# Fitting a minibinder to an NADH dehydrogenase subunit

Our target is the 30 kDa subunit of NADH dehydrogenase (ubiquinone) from Methanoregulaceae: MVLDQQTTIPISIDELVARTAQLKNDGCRLVQIGCTQVGDDFEINYVFDKDFVLTNLRITVKQDTIIPSVSGVFFGAFVYENEIHDLYGITVKGMNIDFNGHFYRTTVKHPFTVTVTKGGEE

Our starting minibinder has 75 residues: ELLFTLEDVAEVLREFLKNFDGISLEIIREDGYAYLIFVNKNGNELRIRPKDGKKFTPSEQRQMMFEVIDFILNQ

The target site combines a helical surface (Phe75, Gly76, Phe78, Val79, Tyr80, Glu83) with loop residues (Ile97, Phe99, Phe103 through Thr106). The binder meets it with two helices and its N-terminal loop. Here, residues numbered 75 or higher are the target's, and all others are the binder's.

All structures and binding outcomes are computed predictions, not measurements.

## Variant 1

Q: Is Leu2→Ile + Glu11→Asp + Gln61→Phe likely to harm binding?

A: Yes, likely very harmful, so the starting design stays. No reliable pose emerges. Originally, Leu2 touches Thr106, Glu11 forms a salt bridge with Arg105, and Gln61 hydrogen-bonds to the Phe103 backbone. Aspartate may fall short, and a phenylalanine side chain cannot make that hydrogen bond.

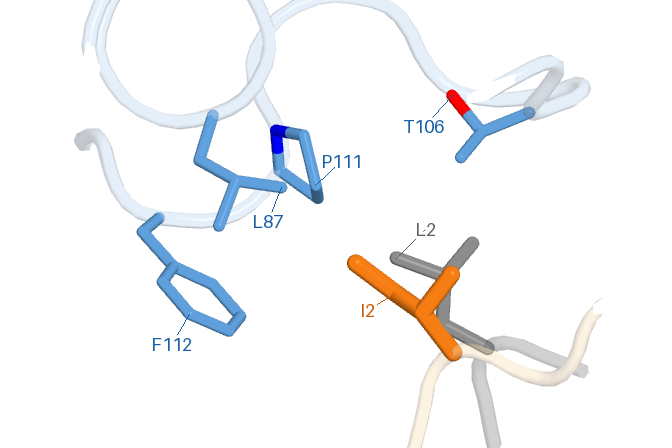
Leu2→Ile near target Thr106 and Pro111, with the old side chain gray, the new orange and the target's residues blue. Here and below, any dashes link polar atoms that lie close in one sampled model; the discussion ignores those that don't recur across predictions.

## Variant 2

Q: What verdict would you predict for Glu11→Asp + Phe66→Trp?

A: Unfavourable; predicted binding drops sharply. The binder cannot be placed confidently. Tryptophan may crowd Phe66's spot against Gly76, Val79 and Tyr80, though the shortened acid is also a suspect.

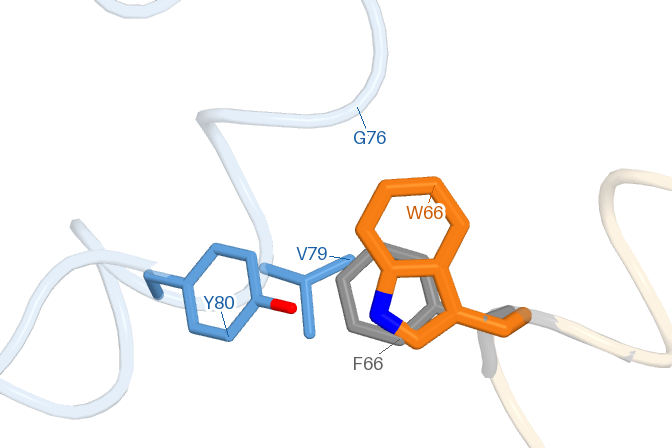
Phe66→Trp beside target Gly76, Val79 and Tyr80.

## Variant 3

Q: Should we expect Val12→Ala + Pro58→Ser to engage the target more strongly?

A: No, less strongly, as modelled. Ser58 preserves proline's packing and backbone hydrogen bond with Tyr104. Ala12 keeps Phe103 but loses Phe99 and Arg105, making reduced packing there the likelier cause.

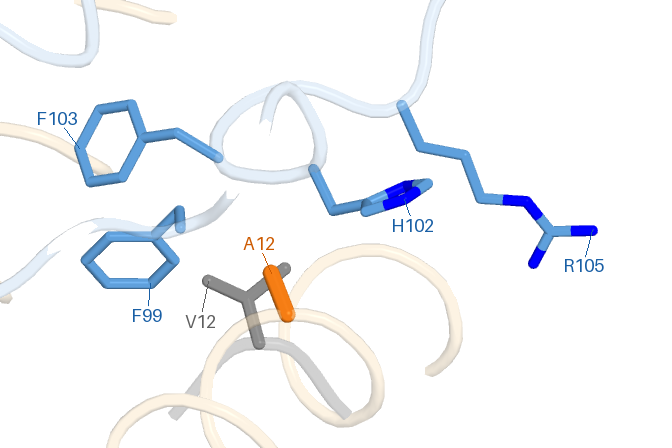
Val12→Ala near target Phe99, Phe103 and Arg105.

## Variant 4

Q: If Glu1→Gln + Gln63→Asn + Phe66→Leu were made, would it be expected to lose grip?

A: No, its predicted grip tightens, making it the best design so far. Positions 1 and 63 have no lasting target contact before or after. Leu66 leaves Gly76 but holds Val79 and Tyr80, while Glu15 gains Phe99. A smaller hydrophobe may sit better against the target helix.

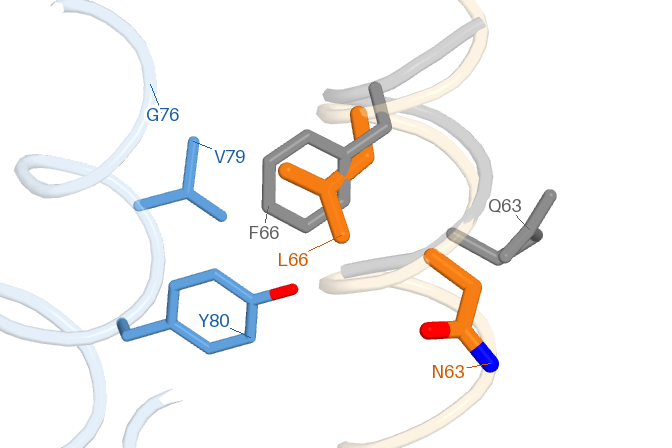
Phe66→Leu + Gln63→Asn with target Gly76, Val79 and Tyr80.

## Variant 5

Q: Does Phe4→Tyr + Val12→Tyr + Glu15→Leu weaken predicted binding?

A: Yes, greatly. Beforehand, Phe4 lies along Tyr104, Arg105 and Thr106, while Val12 and Glu15 share Phe99. Tyrosine may overfill valine's space, but no dependable pose is available to check.

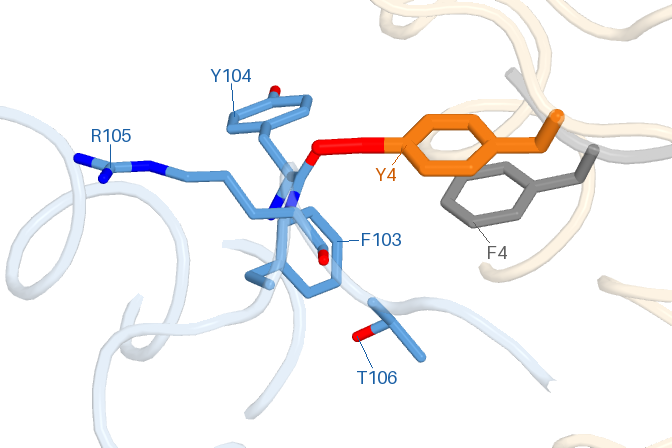
Phe4→Tyr beside target Tyr104, Arg105 and Thr106.

## Variant 6

Q: Is Thr5→Lys + Ile69→Thr + Ile72→Val likely to harm binding?

A: No, likely beneficial, and all three carry forward. Positions 5 and 72 still make no steady contact. Thr69 keeps Phe75 and gives up Phe78, which Met65 now reaches. Perhaps less bulk lets the helix settle, though no substitution is tested alone.

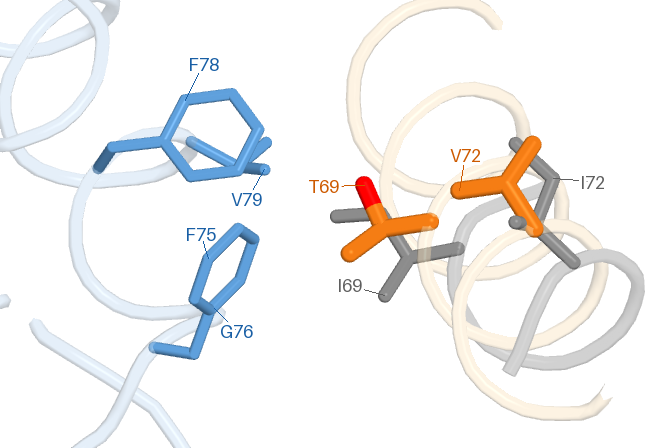
Ile69→Thr + Ile72→Val with target Phe75 and Phe78.

## Variant 7

Q: What verdict would you predict for Arg62→His + Met65→Phe + Leu73→Met?

A: Unfavourable; computed binding falls steeply. His62 trades arginine's salt bridge with Glu83 for a hydrogen bond. Phe65 adds Phe99, Val12 loses Phe103, and Met73 retains Phe75. Lost charge pairing or an intruding ring could be responsible.

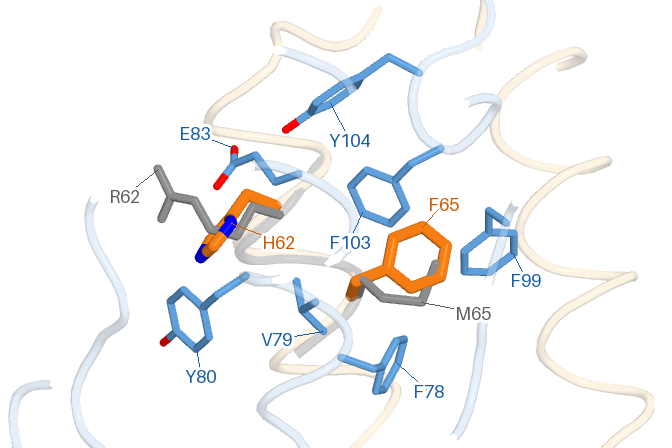
Arg62→His + Met65→Phe with target Glu83, Phe99 and Phe103.

## Variant 8

Q: Should we expect Glu11→Asp + Val12→Ala + Gln61→Tyr to engage more strongly?

A: No, far less strongly, by prediction. The pose is uncertain, but the substitutions plausibly threaten the Arg105 salt bridge, valine's aromatic packing and glutamine's bond to the Phe103 backbone.

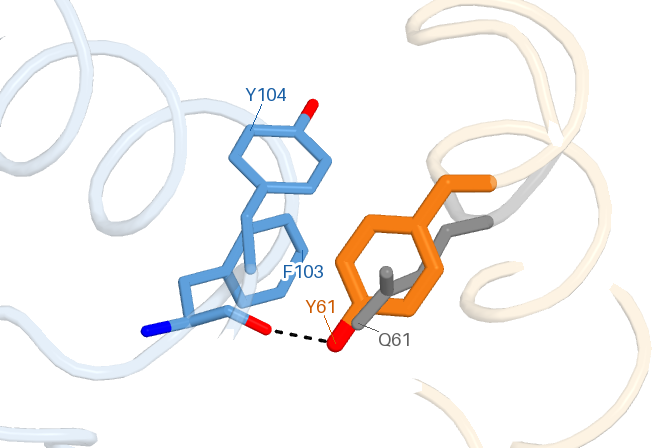
Gln61→Tyr beside target Phe103 and Tyr104.

## Variant 9

Q: Would Glu11→Asp + Phe16→Asn + Leu73→Gln be expected to lose grip?

A: Yes, its modelled grip loosens greatly. Asp11 loses the Arg105 salt bridge, and Asn16 keeps Phe99 but leaves Phe78 and Ile97. Gln73 still meets Phe75. A small polar amide probably covers Phe16's hydrophobic patch poorly.

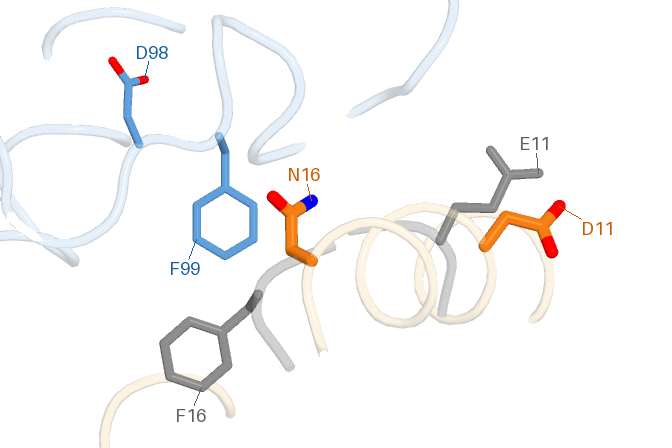
Phe16→Asn + Glu11→Asp with target Asp98 and Phe99, the old binder overlaid on the new pose.

## Variant 10

Q: Does Leu2→His + Phe4→Leu + Glu15→Lys weaken predicted binding?

A: Yes, it does. His2 leaves Thr106, and Leu4 retains only Tyr104. Lys15 still touches Phe99, but Phe16 no longer does. The binder's N-terminal loop seems to lose useful packing.

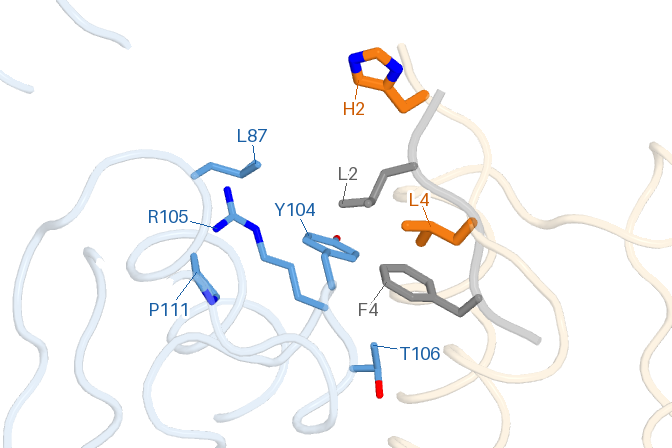
Phe4→Leu + Leu2→His near target Tyr104, Arg105 and Thr106.

## Variant 11

Q: Is Phe4→Leu + Val12→Ala likely to harm binding?

A: Yes, likely harmful. Leu4 again loses Arg105 and Thr106, while Ala12 only grazes Phe99, Phe103 and Arg105. Both smaller side chains probably leave the target loop underpacked.

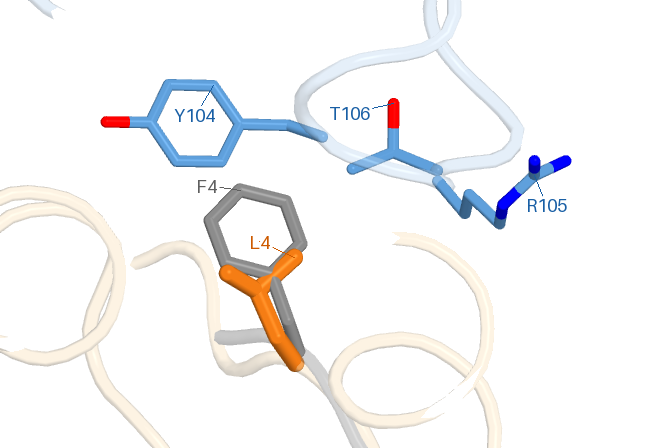
Phe4→Leu beside target Tyr104, Arg105 and Thr106.

## Variant 12

Q: What verdict would you predict for Val12→Ala + Pro58→Ser + Met65→Leu?

A: Unfavourable; predicted binding plunges. No trustworthy pose remains. The first two substitutions cost less in an earlier background, hinting that branched leucine fits poorly where flexible Met65 meets Phe78, Val79 and Phe103.

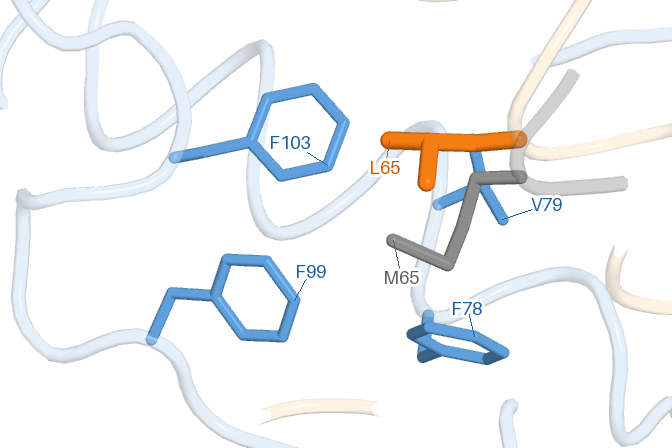
Met65→Leu among target Phe78, Val79 and Phe103.

## Variant 13

Q: Should we expect Asp8→Thr + Thr69→Val to engage more strongly?

A: Yes, more strongly as modelled, and this becomes the best design so far. Thr8 keeps aspartate's contact with Arg105. Val69 replaces a hydroxyl with a methyl and reaches Phe78 as well as Phe75, plausibly suiting those nonpolar rings. Elsewhere, Leu2 gains Pro111 and Asn19 gains Ile97, while some packing disappears, including Met65 against Phe78.

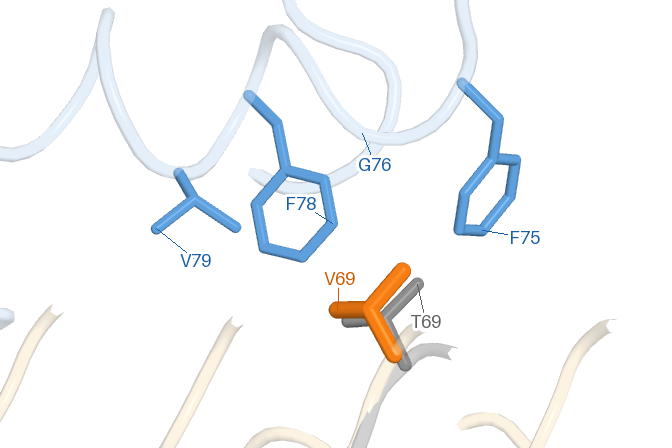
Thr69→Val beside target Phe75 and Phe78.

## Variant 14

Q: Would Phe20→Leu + Met65→Ile be expected to lose grip?

A: Yes, its predicted grip loosens severely. Phe20 rests against Phe75, which Leu20 merely brushes. Ile65 keeps Val79 and Phe103, but its branching may shift the binder, since Leu2 loses Pro111 and Val12 loses Arg105.

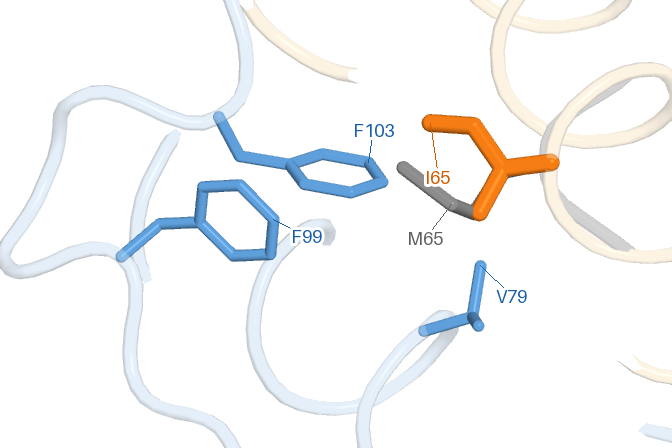
Met65→Ile near target Val79, Phe99 and Phe103.

## Variant 15

Q: Does Phe16→Leu + Asn19→Val + Pro58→Ile weaken predicted binding?

A: Yes, it does. Leu16 exchanges Ile97 for Phe99, and Val19 stays on Ile97. Ile58 preserves the Tyr104 contacts and adds Leu87 and Phe112. Although Leu2 loses Thr106, the contacts do not clearly explain the decline.

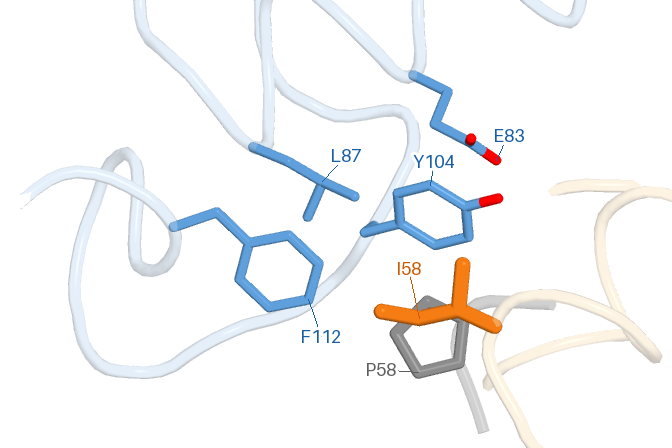
Pro58→Ile near target Leu87, Tyr104 and Phe112.

## Variant 16

Q: Is Phe16→Met + Met65→Ala likely to harm binding?

A: No, likely neutral, and neither is carried forward. Met16 keeps Phe78 and swaps Ile97 for Phe99, while Phe20 picks up Ile97. Ala65 still touches Val79 and Phe103, suggesting that length is dispensable here in this pairing.

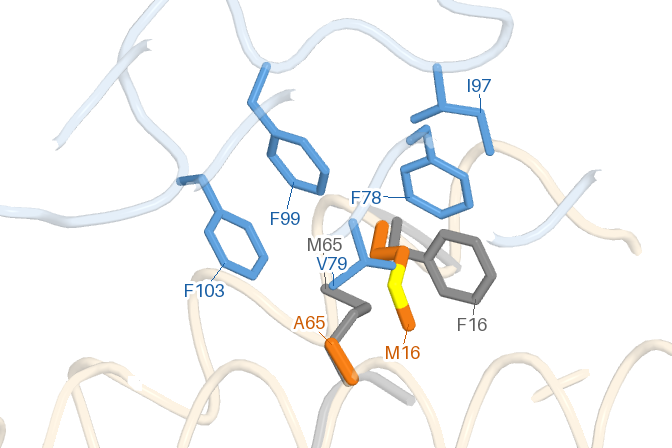
Phe16→Met + Met65→Ala with target Phe78, Val79, Phe99 and Phe103.

## Variant 17

Q: What verdict would you predict for Thr8→Gln + Met65→Phe + Val69→Tyr?

A: Unfavourable; computed binding is far weaker. Without a credible pose, the fate of position 8's Arg105 contact is unknown. The new rings may crowd the surface around Phe75, Phe78 and Val79, where methionine and valine fit.

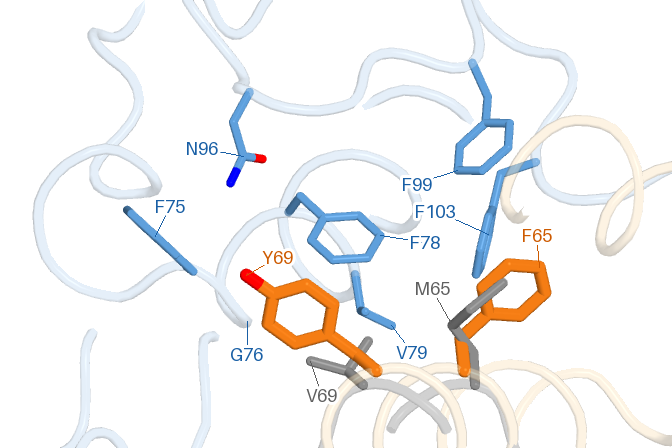
Met65→Phe + Val69→Tyr with target Phe75, Phe78, Val79 and Phe103.

## Variant 18

Q: Should we expect Asn19→Val + Leu66→Asp to engage more strongly?

A: No, far less strongly, by prediction. The binder's placement is unreliable. Valine might preserve Asn19's contact with Ile97, but burying a charge where Leu66 meets Val79 and Tyr80 is probably costly.

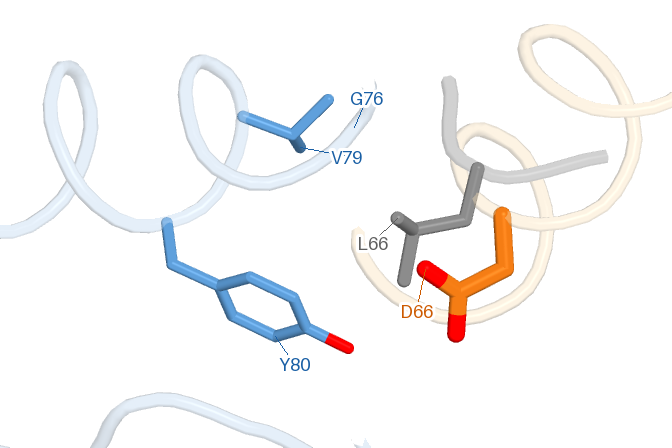
Leu66→Asp near target Val79 and Tyr80, the variant overlaid on the earlier pose.

## What this target wants

Variant 13 is the overall best, with far better predicted binding than the start. It carries Glu1→Gln + Thr5→Lys + Asp8→Thr + Gln63→Asn + Phe66→Leu + Ile69→Val + Ile72→Val.

Its sequence is: QLLFKLETVAEVLREFLKNFDGISLEIIREDGYAYLIFVNKNGNELRIRPKDGKKFTPSEQRNMMLEVVDFVLNQ

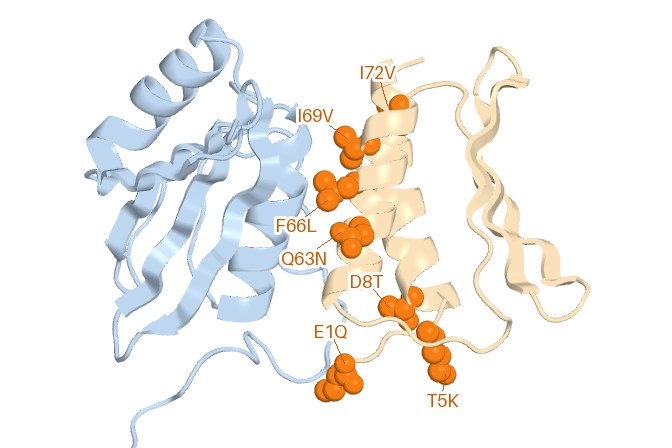
The final complex, with the target pale blue, the binder pale orange and side chains changed from the start as orange spheres.

Because substitutions come in groups, each position's preference is an inference. Against the target's helical surface, the predictions favour modest hydrophobes: Leu66 on Val79 and Tyr80, and Val69 on Phe75 and Phe78. Position 65 suits unbranched methionine, or alanine when paired with Met16.

They also favour Leu2 and Phe4 along the target loop, Val12 against Phe99 and Phe103, a sizeable hydrophobe at 16, and Phe20 on Phe75. The polar anchors are Glu11 with Arg105, Arg62 with Glu83, Gln61 with the Phe103 backbone, and the Pro58 backbone with Tyr104.

The predictions argue against shortening either salt-bridging side chain, shrinking positions 4 or 12, branching at 65, charge at 66, and aromatic bulk at 12, 61, 65, 66 or 69.